# Designing a minibinder against RuvC

The target is RuvC from Anaeromyxobacter dehalogenans, a crossover junction endodeoxyribonuclease that cuts Holliday junctions in DNA. Its binding site combines an exposed strand edge with a largely nonpolar helical surface.

Target sequence: MIVLGIDPGSRRCGYGVVAREGARLTVVESGVLVPGDLPMAQRLGRILDGLDALIARARPAEASVEAVFSGASPRSALVLGQARGVALAAAARAGLPVFEYAPSEVKLAFTGNGRAGKDQMLRTARMLLGAAPGLSDEADALAIAVCHLARRAFAVPAAGAGRAAAARAAAARLRPSRRDHRGTP

Starting binder, 67 residues: SKASAEAYFFGETLIIAVREDGKPSMYIFSKSSAEEDVEEMRRLLRRFAEENPSVRRVLDLFERFFR

In silico complex, binder last:
Amino acid sequence: MIVLGIDPGSRRCGYGVVAREGARLTVVESGVLVPGDLPMAQRLGRILDGLDALIARARPAEASVEAVFSGASPRSALVLGQARGVALAAAARAGLPVFEYAPSEVKLAFTGNGRAGKDQMLRTARMLLGAAPGLSDEADALAIAVCHLARRAFAVPAAGAGRAAAARAAAARLRPSRRDHRGTP
Amino acid sequence: SKASAEAYFFGETLIIAVREDGKPSMYIFSKSSAEEDVEEMRRLLRRFAEENPSVRRVLDLFERFFR
Repeated sequence: MIVLGIDPGSRRCGYGVVAREGARLTVVESGVLVPGDLPMAQRLGRILDGLDALIARARPAEASVEAVFSGASPRSALVLGQARGVALAAAARAGLPVFEYAPSEVKLAFTGNGRAGKDQMLRTARMLLGAAPGLSDEADALAIAVCHLARRAFAVPAAGAGRAAAARAAAARLRPSRRDHRGTP
Repeated sequence: SKASAEAYFFGETLIIAVREDGKPSMYIFSKSSAEEDVEEMRRLLRRFAEENPSVRRVLDLFERFFR
């Protein structure tokens, strides 16, 4: 099972491709797409091209991204949304189910600490995966991939009717009084 | 050989990191993990547990998880 983790950004887009074989995790590929000092539209185009090329060569089965976290200025949130939209589009065009995780959930899965800082994320990438990320964006993307692999049995795709149907089914299972009426789980 | 291990939970998932001679490996287990994978991890942890206290602690946790 090969998963792509993406940490979107218009100036730096972190990526991490992690394989699970049995119980073991291995890093297939990781890095940061850096489009250069260009207008926004051209930076997003280069990020899209880079993600398309990565997906074509690494052939992940699923993609994972961090859920949007508010706390930045409205302008910064808009810029992040644009970069995130490119990452989602790249995955969707390649037919990849996309999963989302809260920042604290990603940190908890990767480090055991839901409030992990930048330094802990970098040390953990080195310590647990043998990666040597030069940038926190790369460590974050690896963490997003690990989070998805750890949650995969319970995860629901973020996009489309499939996510809505799975969410309804999961909610129905969490209402045992309804199931008790038919006398079976 | 020098080894160390750490383990922590993420929901119902047990995450294990093992370092052997400075080389890290990361593993994910659940109650539904294949018996073959569980037995391979048990053998790995037992190999290093007598000389490495952190590995002994993870082995004890692992055995309780898959009891």

All structures and outcomes here are computed predictions, untested by experiment. Each variant mutates the incumbent, the best binder so far. Residues belong to the binder unless marked as the target's.

## E6R/I15Q/A49E/L61E

Q: Is E6R/I15Q/A49E/L61E a gain, a loss or neutral for binding?

A: A predicted loss. On strand 2, Q15 replaces nonpolar contact with target A109 with a hydrogen bond, while Y8 loses its bonds to the backbone of target A109 and F110. R6 only grazes the target, and helix positions 49 and 61 make no lasting contact. No mutation can be blamed individually.

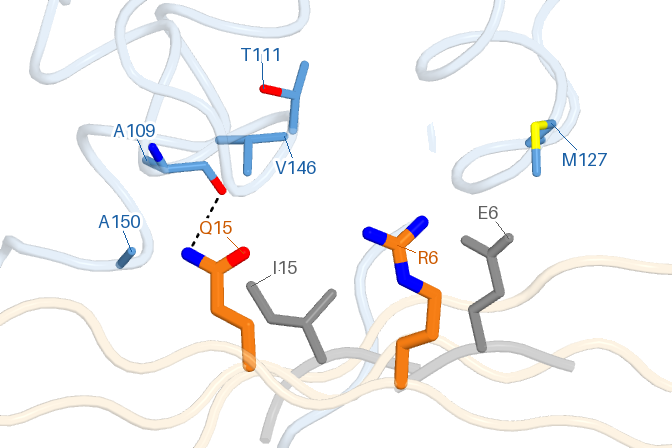
I15Q and E6R near target A109, T111 and M127, with old side chains gray, new ones orange and target residues blue. Throughout, dashed lines are the polar contacts of just the one model drawn; the text counts only contacts that most of the models share.

## E6Y/Y8N/F10Y/S25I

Q: Does E6Y/Y8N/F10Y/S25I gain or lose affinity?

A: Neither; predicted affinity is about unchanged, and the incumbent stays. On strand 1, Y6 hydrogen-bonds to target T111, and Y10 to target E105. N8 still bonds to the target backbone but lacks the ring's packing, and I25 gives up a hydrogen bond to target R24. These effects may cancel.

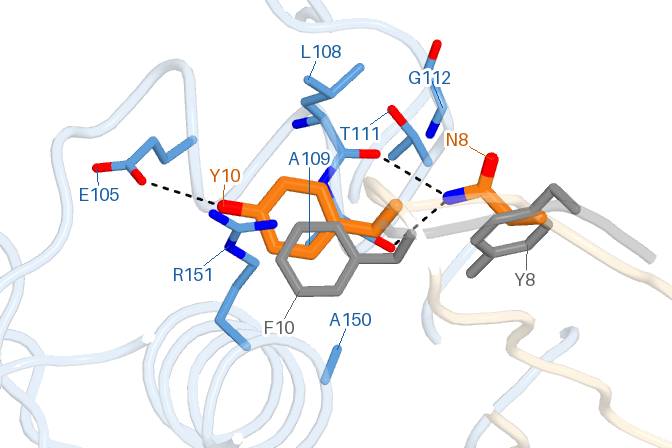
F10Y and Y8N near target E105, L108, A109 and G112.

## T13V/I15T

Q: Weaker or stronger: the binder with T13V/I15T?

A: Weaker, by prediction. V13 reaches target F154 but lacks the hydroxyl that bonds to the backbone of target A150. The smaller T15 hardly reaches target A109, and Y8 again loses its hydrogen bonds.

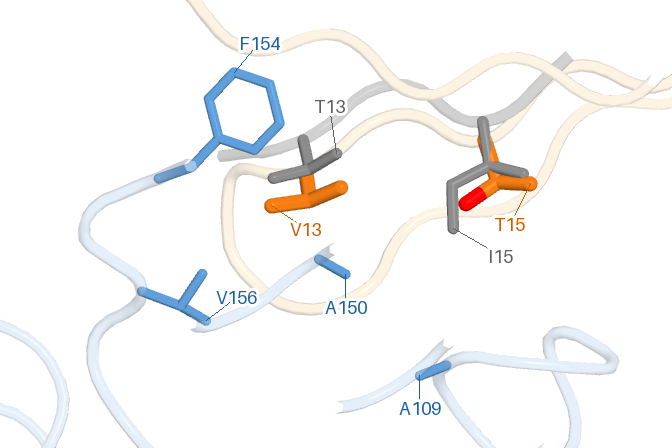
T13V and I15T beside target A109, A150 and F154.

## E6R/I28M

Q: How does E6R/I28M compare with the incumbent in affinity?

A: It is predicted to outperform it, and becomes the incumbent. Where E6 only brushes target M127, R6 hydrogen-bonds to the backbone of target T111. On strand 3, flexible M28 keeps the backbone pairing with target A23, adding contact with target V146 and a backbone hydrogen bond to target R20. Either mutation could be responsible.

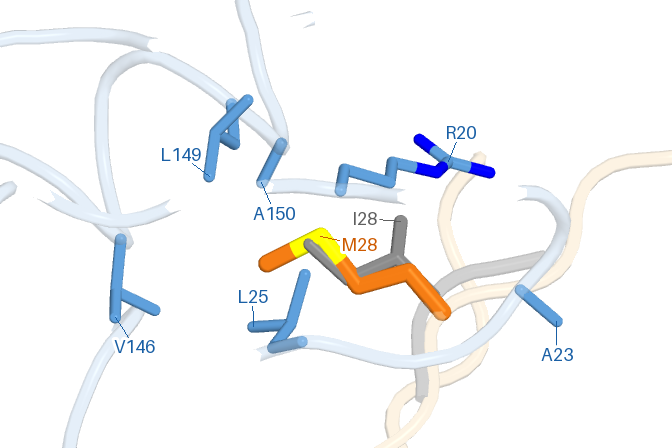
I28M among target R20, L25, V146, L149 and A150.

## F10Y/M28W

Q: How would F10Y/M28W change the interaction?

A: It would greatly weaken it, as modelled, leaving no reliable binding arrangement. In the incumbent, both positions rest against target helices. Since Y10 appears in an earlier neutral variant, crowding by W28 is the likelier cause, though unproven.

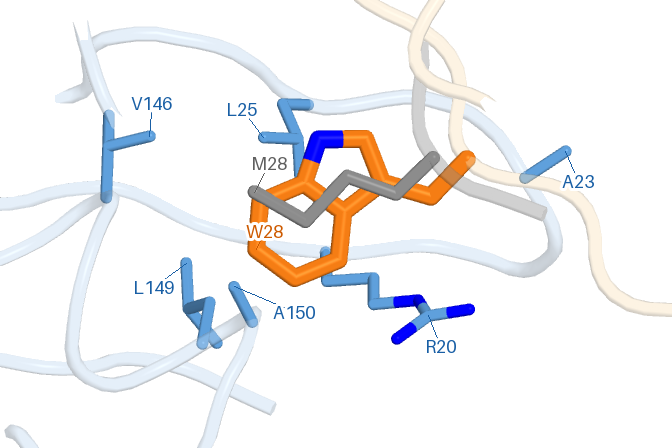
M28W with target L25, V146, L149 and A150.

## Y8I/T13V/S25T

Q: Is Y8I/T13V/S25T bad news for binding?

A: Yes, the prediction is bad news. I8 touches target L128 instead of bonding to target A109 and F110. V13 and T25 stay against target A150 and R24, respectively, but without their hydrogen bonds. Packing alone seems a poor substitute.

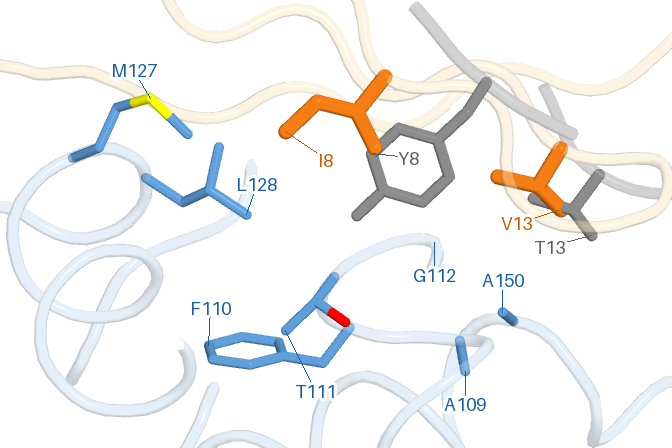
Y8I and T13V near target A109, F110, L128 and A150.

## Y8W/M26Y

Q: Gain, loss or neutral: what is Y8W/M26Y for binding?

A: A slight predicted loss. W8 hydrogen-bonds to the backbone of target L108 and A109, and Y26, on strand 3, to that of target F110. However, R19 loses its bond to target M127 and P24 its contact with target L128, perhaps offsetting those additions.

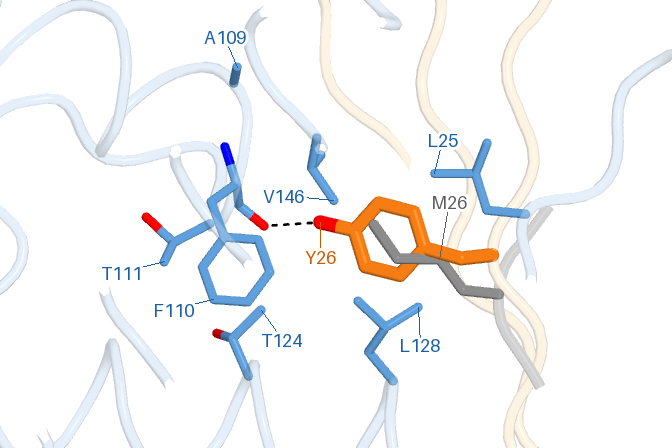
M26Y among target L25, F110, L128 and V146.

## F10R/M28I

Q: Does F10R/M28I gain or lose affinity?

A: Neither; computed affinity is similar, so the incumbent remains. The binder shifts: R10 leaves the phenylalanine's place by target C147 and A150 and bonds to the target backbone from L108 to T111. It may be standing in for Y8, which moves to target M127 and L128. I28 loses contact with target V146.

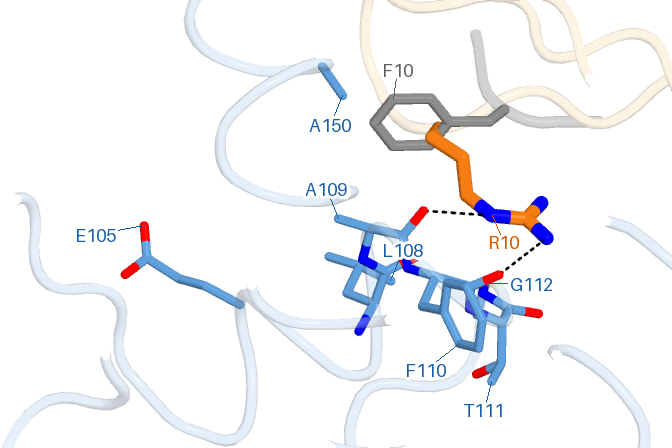
F10R beside target L108, A109, F110 and T111.

## F10Y/I15Y/Y27D/M28Y

Q: Weaker or stronger: the binder with F10Y/I15Y/Y27D/M28Y?

A: Far weaker in the prediction, with no trustworthy placement from which to read contacts. D27 removes a ring that lies against target A23 and R24, while Y15 and Y28 add bulk. A ring at 28 is again suspect, but not isolated.

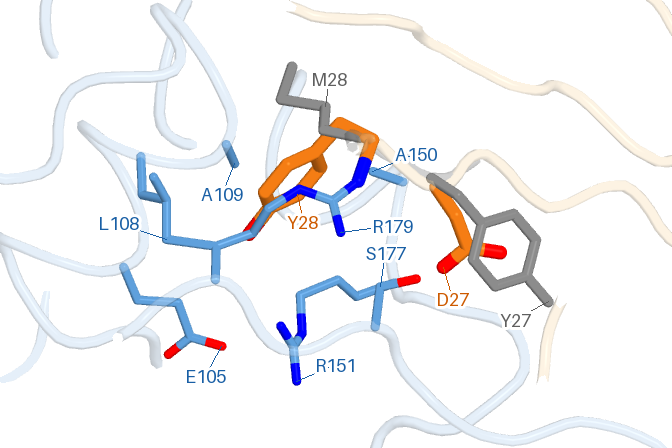
M28Y and Y27D, with the old binder overlaid on the new pose, and target E105, A109, A150 and R179.

## F10W/E12Y

Q: How does the affinity of F10W/E12Y compare with the incumbent's?

A: It is predicted to fall short. W10 keeps the phenylalanine's contacts except target E105, and loop residue Y12 finds no stable partner. Y8 loses its bond to target A109 and its contact with target T111 and G112, possibly displaced by the larger ring.

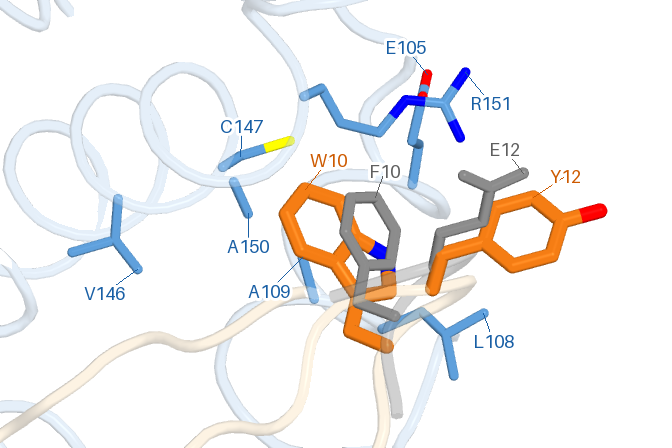
F10W and E12Y near target E105, L108, C147 and R151.

## Y8W/P24S/M26Y/R46K

Q: How would Y8W/P24S/M26Y/R46K change the interaction?

A: It is expected to strengthen it, and this variant becomes the incumbent. W8 and Y26 again bond to the target backbone, and this time Y26 preserves the methionine's contact with target V146. S24 keeps only target M127 among the proline's partners.

Because Y8W/M26Y alone slightly trails the same incumbent, P24S/R46K makes the difference. Helix position 46 has no lasting target contact, so removing the proline plausibly lets strand 3 accommodate Y26.

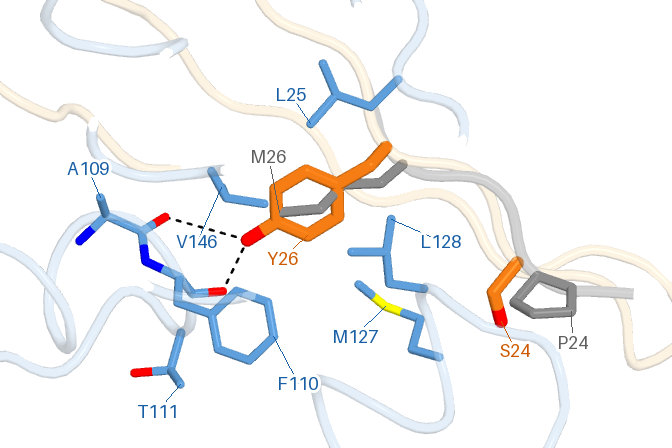
M26Y and P24S near target F110, M127, L128 and V146.

## T13V/I15T/R56Q

Q: Is T13V/I15T/R56Q bad news for binding?

A: No, it is predicted to be neither good nor bad, and is not kept. Again V13 trades its bond to target A150 for contact with target F154, and T15 withdraws from target A109. Helix position 56 stays off the interface. The contacts do not explain why T13V/I15T is tolerated here.

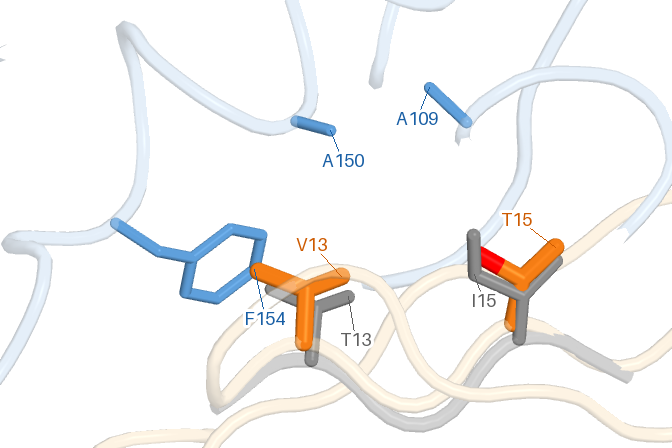
T13V and I15T with target A109, A150 and F154.

## F9L/R19E/S30T

Q: Is F9L/R19E/S30T a gain, a loss or neutral for binding?

A: A slight predicted gain, making it the incumbent. On strand 2, E19 rests against target M127, whereas R19 has no regular partner. Neither L9 nor T30 holds a target contact, though W8 adds packing against target A109. The credit cannot be divided.

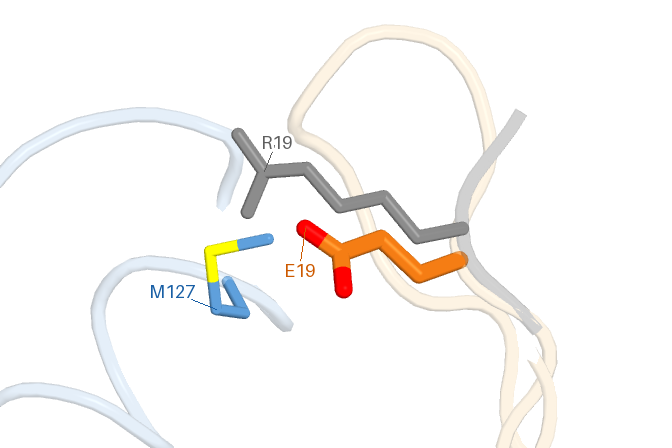
R19E beside target M127.

## K23Y/S25D

Q: Does K23Y/S25D gain or lose affinity?

A: Neither; modelled affinity hardly moves, and the incumbent stays. Y23 keeps target G130 and adds target R182. D25 replaces a hydrogen bond to target R24 with salt bridges to target R24, R179 and R182, while M28 loses its bond to target R20. The charge pairs may barely repay the cost of shedding water.

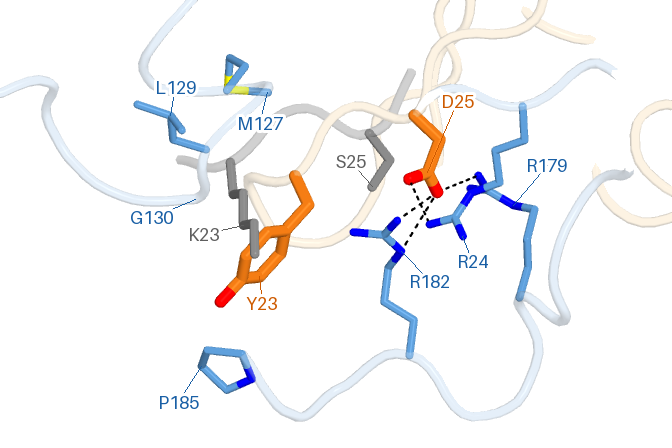
K23Y and S25D near target R24, G130, R179 and R182.

## E6R/Y8W/F9L/R19E/P24S/M26Y/I28M/S30T/R46K

The best design carries these mutations. It is predicted to bind far better than the start, with a confidently modelled interface.

Final sequence: SKASARAWLFGETLIIAVEEDGKSSYYMFTKSSAEEDVEEMRRLLKRFAEENPSVRRVLDLFERFFR

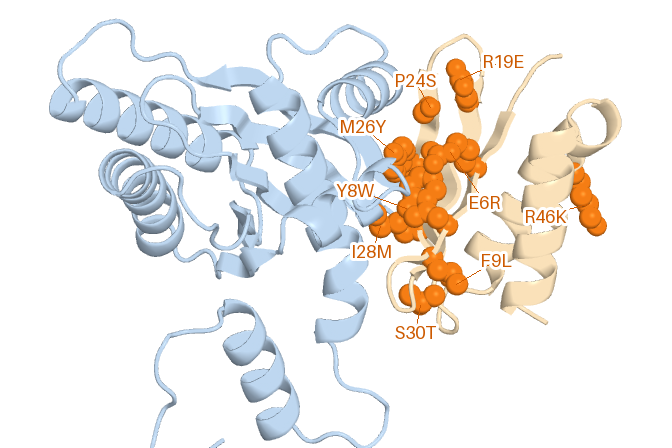
The final complex, target pale blue and binder pale orange, with side chains that differ from the start as orange spheres.

## What this target wants

The predictions favor a strand that pairs, through positions 26 and 28, with the backbone of target L25 and A23. They also favor hydrogen-bond donors facing the target backbone from L108 to T111, supplied by R6, W8 and Y26. The two rings pay off in the company of P24S/R46K.

For the nonpolar surface around target A109, V146 and A150, the favored set is phenylalanine at 10, isoleucine at 15 and an aliphatic chain such as methionine at 28. Small hydroxyl side chains at 13 and 25 bond to target A150 and R24, though both are replaceable in some combinations.

The predictions argue most strongly against aromatic rings at 28, and also against tryptophan at 10 or isoleucine at 8, although each appears only alongside other mutations.